Biochemist: One tyrosine, on a helix of our target, meets both CDR1 and CDR3 of this nanobody. The target is a proteasome beta subunit from Ascomycota.

Target sequence: MRGVTILKAEDDKTRTLNPHTLMAFSGEAGDTVQFAEYIQANVQLYGMRNNSKWQLSPSAVASFVRRQLAKSLRSRNPYYVNLLIGGFDCTTGKPHLYWLDYLASSAAVPYAAHGYAQYYCLSILDKHHHPDITLEEGIKLMRMCHDELIKRLPIDFKGLTVKAVTENGVEVVQI

Starting nanobody: EVQLVESGGGVVQPGGSLRLSCVASRIPVEIMVVAWYRQTPGNQRDWLATIYTNGDTRYADSVKGRFTVSRDNAKNTVYLQMNSLRPEDTALYYCRDKEGDYWGQGTLVTVSS

Folding the sequences together gives this model.
């Protein structure tokens, strides 16, 4: 199984940008939603203009988003928003994951985390991730990350949502 | 449960200085993005200053040059140093964890003769 999995505690912390591209966000609550909705609207407008014949590749979406973060950083009141962009490039048949932060830094990565998760989950991902990881293995990793977060943080998680991005699009994965 | 507890408020004369403390429990302050706000009766909370995980700081124009935010990781505490205080700085001061959206209970600062 080739795809990207994204772990989120609440559904409103992701936006589907096009059928094969998912954005997850963290940071300041008002900033994150405003930014995410702005990005979603622009990507959807592109699709409408192209009569749905062409969707932006995951890399093109990531580049657009990075440019918007750079613009924000130069503004008077920069957004505090950190992002993951998971996508399946239908032209190449390959999944992609991009890490972006509020400083407009970006990287293509095999795994990543933002928020409190980055301080507790990256060691789990470092130990267990490999290039040929299956969807089932990825889901197990997300469960391990969730269990570590519950153990280490005094935060009431309302539930676990896992989403996968594959050649079939964005899907909620039951765990 | 994460708790943020402010302290250091009190009465001070115009031109004086005060240092507020925000002590965090259970989460290290070096992995938090912490902001200070203040509120006067009948008004919304005004943002004052933020310290980010990388140590960068940002300030509202109204306090730039007079207030300084810092942190002490060993004490798990974020500070707001307030200098050249004015009567209009009288307010209830709060710290907030921006990522987790946790607030303290506030500490009162009164600037008066």
């Amino acid at each position: 199984m080739r795809g990207v999995t994204i772990l989120k505690a609440e559904d409103d912390k992701t936006r589907t940008l096009n059928p094969h591209t998912l954005m997850a966000f963290s940071g300041e609550a008002g900033d994150t939603v405003q930014f995410a909705e702005y990005i979603q609207a622009n990507v959807q407008l592109y699709g409408m203009r192209n009569n749905s014949k062409w969707q932006l590749s995951p890399s093109a979406v990531a580049s657009f988003v990075r440019r918007q973060l750079a613009k924000s950083l130069r503004s008077r009141n920069p957004y505090y928003v950190n992002l993951l962009i998971g996508g399946f490039d239908c032209t190449t048949g390959k999944p992609h994951l991009y890490w972006l932060d509020y400083l407009a830094s970006s990287a293509a990565v095999p795994y990543a985390a933002h928020g409190y998760a980055q301080y507790y989950c990256l060691s789990i991902l470092d130990k267990h991730h490999h290039p040929d990881i299956t969807l089932e293995e990825g889901i197990k990793l997300m469960r391990m990350c969730h269990d570590e977060l519950i153990k280490r943080l005094p935060i009431d998680f309302k539930g676990l949502t896992v989403k996968a991005v594959t050649e079939n699009g964005v899907e909620v994965v039951q765990i | 449960e994460v708790q943020l507890v402010e302290s250091g408020g009190g009465v001070v004369q115009p031109g004086g200085s005060l240092r507020l403390s925000c002590v965090a429990s259970r989460i290290p302050v070096e992995i938090m993005v912490v902001a200070w706000y203040r509120q006067t009766p009948g008004n919304q909370r005004d943002w004052l200053a933020t310290i980010y995980t990388n140590g960068d700081t940002r300030y509202a124009d109204s306090v730039k040059g007079r207030f300084t935010v810092s942190r002490d990781n060993a004490k798990n505490t974020v500070y707001l140093q307030m200098n050249s205080l004015r009567p209009e700085d009288t307010a209830l001061y709060y710290c907030r964890d921006k990522e987790g959206d946790y607030w303290g209970q506030g500490t009162l600062v009164t600037v008066s003769s």

What surrounds that tyrosine?

Structural biologist: That is Y116, numbering each chain sequentially rather than by an antibody scheme. The target also offers the rings of Y80, Y102, Y119 and Y120, nonpolar P78, P154 and I155, and charged E28 and R76. All the structures and binding effects we discuss are computed, not measured.

Biochemist: The reference is the best design so far, initially the starting one. How does the binder mutant I31L+R96N+Y102F compare?

Structural biologist: It ranks lower. Neutral asparagine cannot keep binder R96's salt bridge to target E28, a plausible cost, but the mutant has no reliable pose to check.

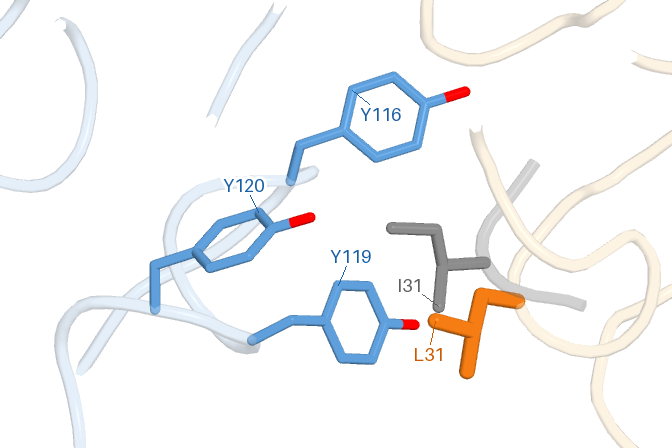
I31L beside target Y116, Y119 and Y120, with the old side chain gray, the new one orange and target residues blue. Here and below, any dashes link polar atoms that lie close in one sampled model; a bond that most other predictions lack is treated as absent in the text.

Biochemist: What about I31L+D97E+Y102P?

Structural biologist: It is far inferior by the score, and its placement is uncertain. Binder D97 hydrogen-bonds to target Y116; a longer glutamate might misplace that bond, while proline could distort the base of CDR3.

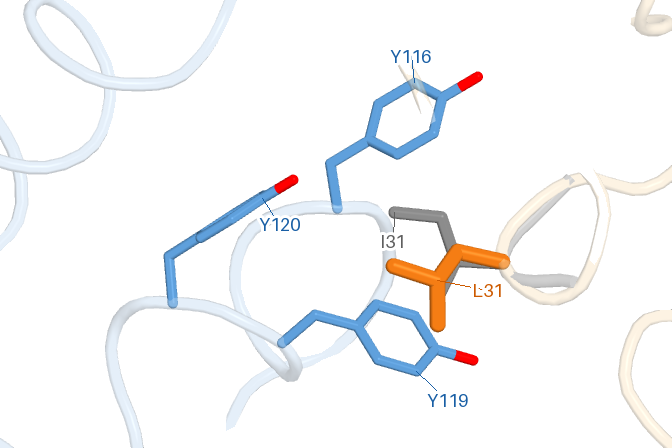
I31L laid onto the earlier design's pose, with target Y116, Y119 and Y120.

Biochemist: And E30R+Y102W?

Structural biologist: That ranks higher and becomes the reference. Binder Y102 only grazes target I155, whereas the broader tryptophan packs against I155 and Y116, and binder M32 now reaches Y116 too. Position 30 has no stable contact either way, so added packing is a likely explanation, though neither replacement is tested alone.

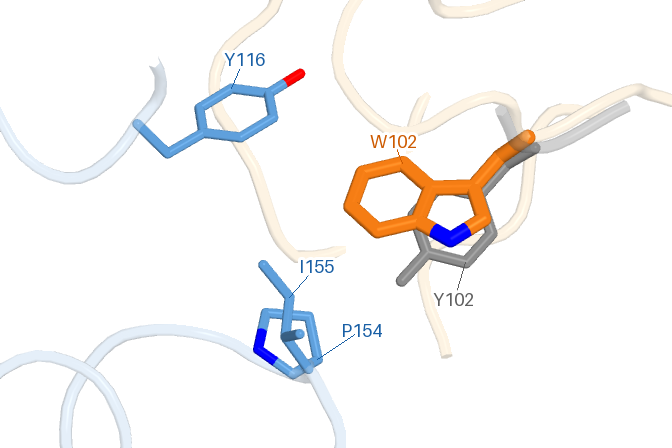
Binder Y102W with target Y116, P154 and I155.

Biochemist: In CDR2, what does Y52D+T53S do?

Structural biologist: It is predicted to be very harmful, leaving no trustworthy pose. Binder Y52 lies against target Y80 and Y102, and a small, charged aspartate probably cannot stand in for its ring. Binder T53 only brushes target Y119.

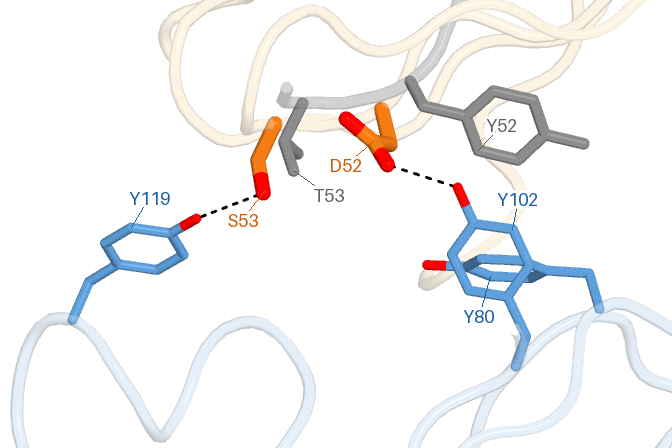
Y52D+T53S with target Y80, Y102 and Y119.

Biochemist: And R96S+E99M in CDR3?

Structural biologist: It ranks far lower. In the reference, binder R96 pairs with target E28, and binder E99 hydrogen-bonds to target S26, Y80 and the G27 backbone. Serine and methionine seem ill equipped to maintain that polar network, although the new contacts are unresolved.

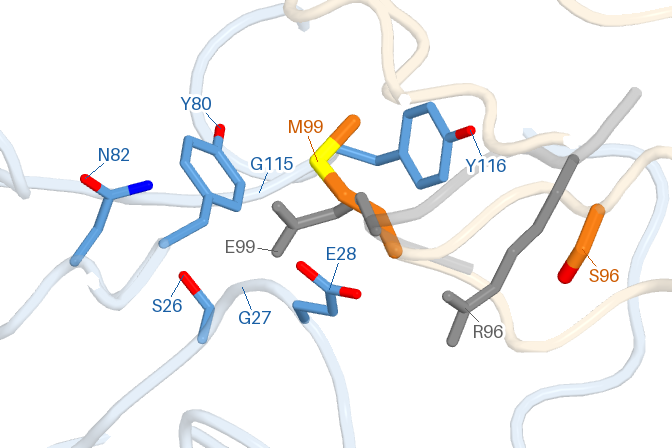
R96S+E99M with target S26, G27, E28, Y80 and Y116.

Biochemist: How does N54K+R58Y fare?

Structural biologist: It is computed to be strongly unfavorable. Binder R58 rests on target P78, whereas the tyrosine only skims target L73 and L103; position 54 stays marginal. Binder E99 also loses its bond to target G27. New hydrogen bonds, from binder E1 to target P154 and binder D56 to target Y102, apparently don't compensate.

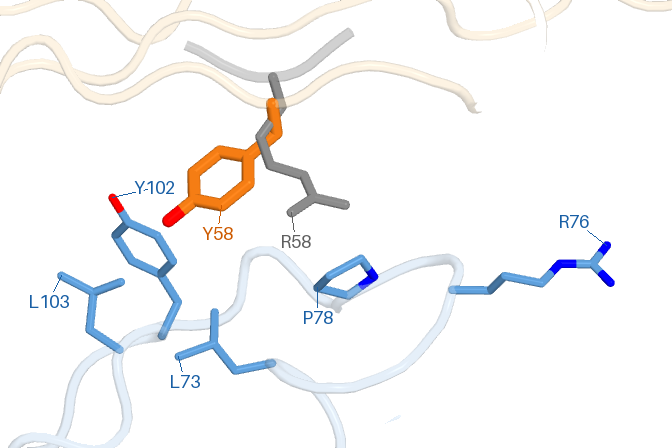
R58Y with target L73, R76, P78, Y102 and L103.

Biochemist: What of I31V+Y52R+N54K?

Structural biologist: By the score it is far inferior, with no dependable pose. Valine shortens a side chain touching target Y116 and Y119, and arginine replaces the ring facing target Y80 and Y102, so poorer packing is my inference.

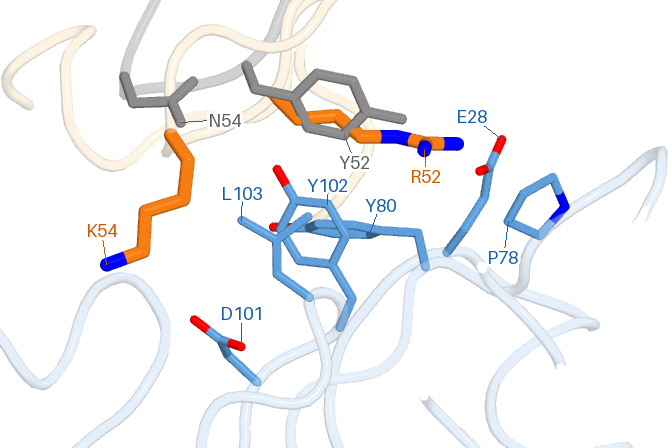
Y52R+N54K with target E28, Y80, D101, Y102 and L103.

Biochemist: Then I31M+R96H+K98L?

Structural biologist: That is predicted to be helpful, and all three replacements carry forward. Methionine extends position 31's contacts to target Y120. Both salt bridges to target E28, from binder R96 and K98, disappear, and the histidine finds no steady partner. However, leucine packs against target E28 and Y80, and binder E99 also settles against Y80. Better packing may outweigh the lost charge pairs.

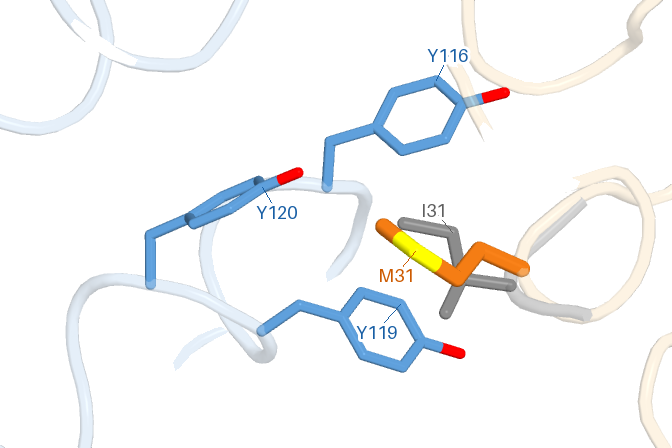
I31M with target Y116, Y119 and Y120.

Biochemist: From there, M31L+V33I+Y52F?

Structural biologist: It ranks far lower and cannot be placed reliably. Binder M31 contacts the helical tyrosines, while binder V33 and Y52 both meet target Y80. These replacements are conservative, so exact shape or the hydroxyl may matter, but the contacts don't settle it.

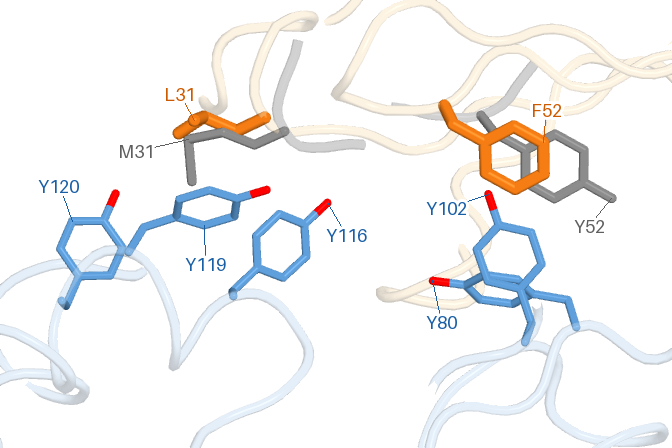
M31L+Y52F with target Y80, Y102, Y116, Y119 and Y120.

Biochemist: What happens with M31I+G100L?

Structural biologist: It is computed to be unfavorable. Leucine packs against target Y116 and I155, where glycine hardly reaches Y116. But binder D97 and W102 stop packing against Y116, and isoleucine gives up target Y120. The leucine may partly displace its neighbors.

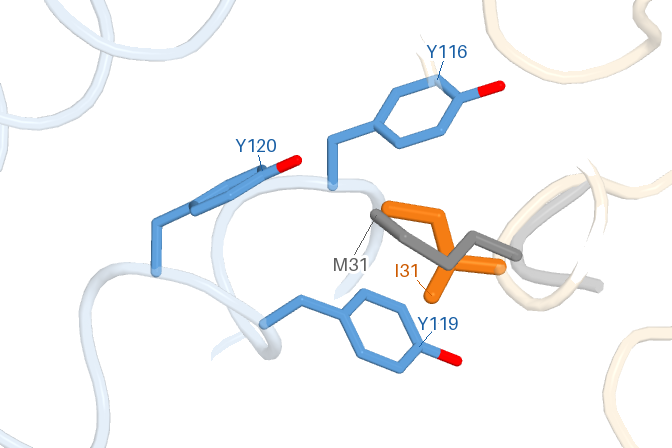
M31I with target Y116, Y119 and Y120.

Biochemist: And I27Y+E99Y?

Structural biologist: That is predicted to be very harmful. Binder I27 nestles against target Y116, L153 and P154, and binder E99 hydrogen-bonds to target Y80. Bulky rings might overcrowd either spot, though no credible pose emerges to show it.

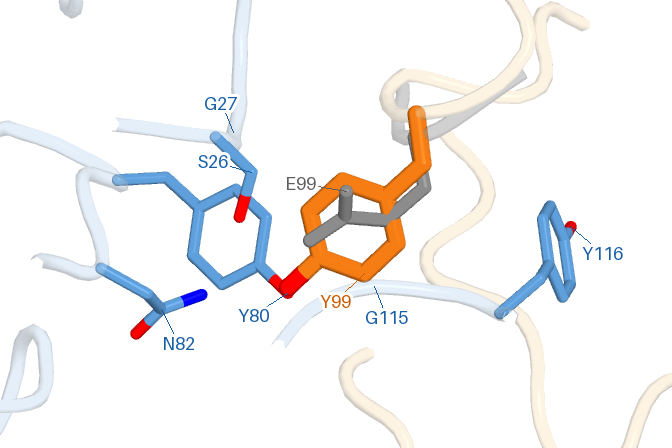
E99Y laid onto the earlier design's pose, with target S26, G27, Y80 and Y116.

Biochemist: How about R26K+R58G+G100N?

Structural biologist: It is far inferior by the score, and its geometry is uncertain. Binder R26 and R58 lean on target P154 and P78 respectively. Glycine removes the side chain facing P78, one possible cost among three changes.

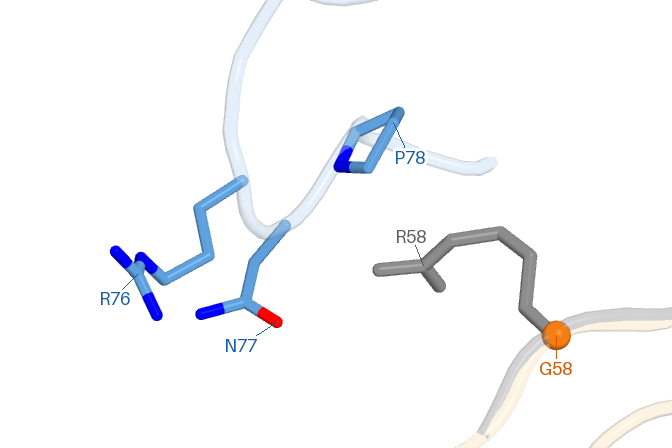
R58G laid onto the earlier design's pose, with target R76, N77 and P78.

Biochemist: Where does I27V+V33T+D97L fall?

Structural biologist: It ranks far lower, again without a reliable pose. Valine trims the side chain by target P154, threonine adds polarity by target Y80, and leucine cannot make aspartate's hydrogen bond to target Y116. Any could contribute.

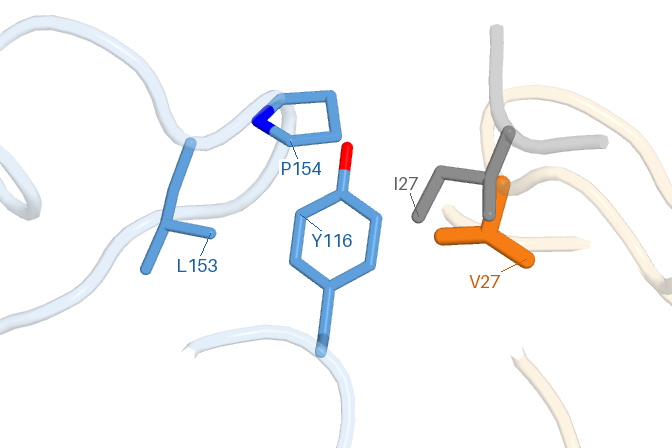
I27V with target Y116, L153 and P154.

Biochemist: And M31I+H96R+G100L?

Structural biologist: It is superior by the score and becomes the reference. Arginine regains its packing and salt bridge with target E28. As before, binder L100 covers target Y116 and I155, while binder W102 leaves Y116 and position 31 loses target Y120. Only H96R separates this mutant from the unfavorable M31I+G100L, so arginine earns the credit for that difference, probably through charge pairing.

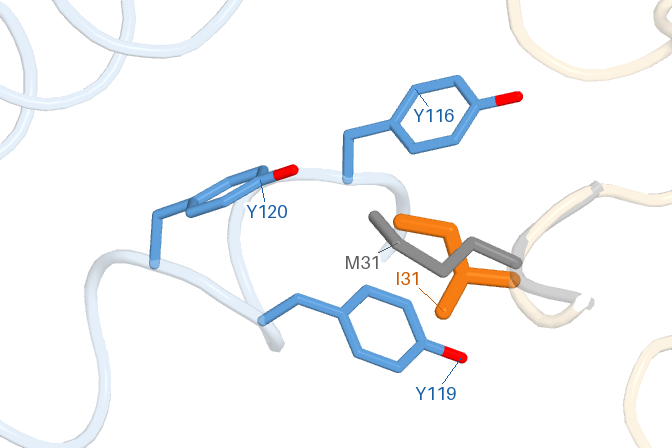
M31I beside target Y116, Y119 and Y120.

Biochemist: What does V33G+R58T+R96E do?

Structural biologist: It is computed to be strongly unfavorable. Glutamate puts a negative charge near target E28, presumably repelling it, and the smaller residues at 33 and 58 lose target Y80 and P78. The pose shifts, and binder L98 also comes off E28.

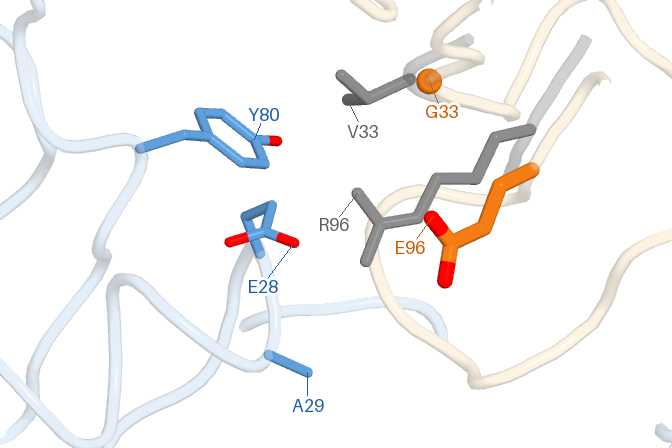
V33G+R96E with target E28, A29 and Y80.

Biochemist: And I27V+Y52S+L98Y?

Structural biologist: That ranks far lower. Positions 27 and 98 keep their partners, but serine trades ring packing against target Y80 and Y102 for a hydrogen bond to the latter. Binder E99 loses its hold on Y80 too, suggesting that this tyrosine is left poorly covered.

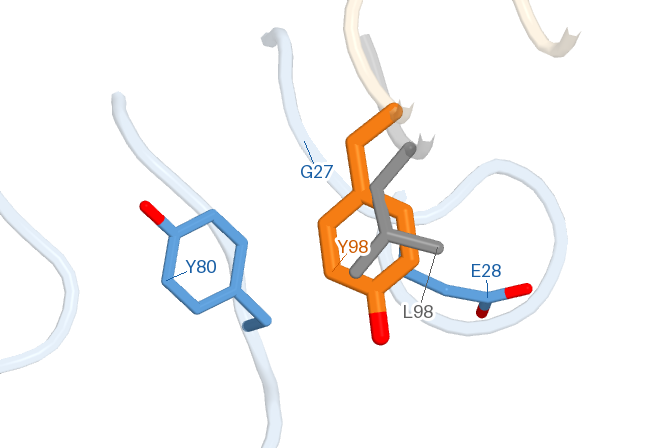
L98Y with target G27, E28 and Y80.

Biochemist: What about I31F+R96L+L100I?

Structural biologist: It is predicted to be very harmful. Phenylalanine reaches no new partner, leucine forfeits the bridge to target E28, and isoleucine misses target I155. Binder W102 also loses I155, and binder M32 and E99 lose target Y116, so the cost may be widely shared.

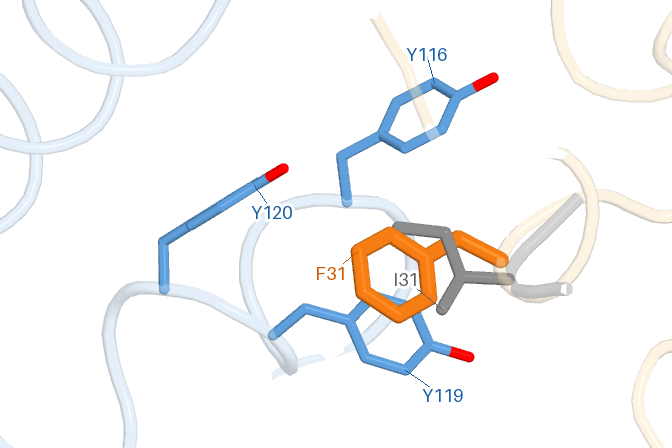
I31F with target Y116, Y119 and Y120.

Biochemist: Which design is best overall?

Structural biologist: The reference reached through M31I+H96R+G100L. It ranks far higher than the start, differs from it by E30R+K98L+G100L+Y102W, and has a confidently predicted interface.

Its sequence: EVQLVESGGGVVQPGGSLRLSCVASRIPVRIMVVAWYRQTPGNQRDWLATIYTNGDTRYADSVKGRFTVSRDNAKNTVYLQMNSLRPEDTALYYCRDLELDWWGQGTLVTVSS

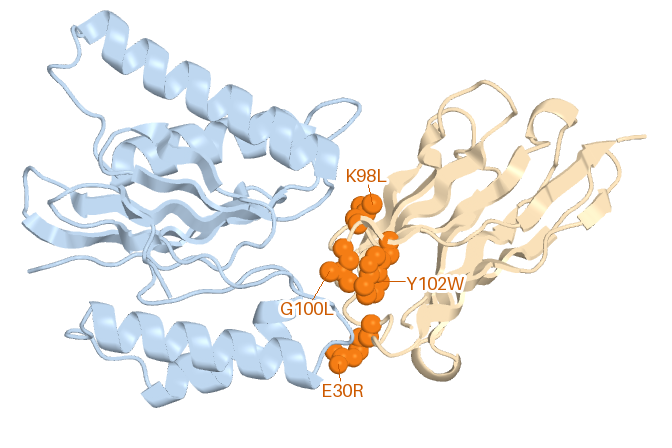
The whole final complex, with the target pale blue, the binder pale orange and side chains that differ from the start as orange spheres.

Biochemist: So what does this target want from a binder?

Structural biologist: The predictions favor nonpolar cover around target Y116, P154 and I155, supplied by binder I27, I31, M32, L100 and W102; methionine at 31 also appears in a favorable mutant. Around target Y80, they favor compact V33, aromatic Y52 and aliphatic L98 on the binder.

They also favor binder R96 opposite target E28, and acidic D97 and E99 hydrogen-bonding to target Y116 and Y80 respectively. Binder R26 and R58 lay long side chains on the target's prolines, while binder D61, never varied, pairs with target R76.

They argue against an acid at binder position 96, shrinking 33, 52 or 58, and replacing 97 or 99. Those warnings come from combined replacements, so each is less certain than the predicted preference for arginine over histidine at 96.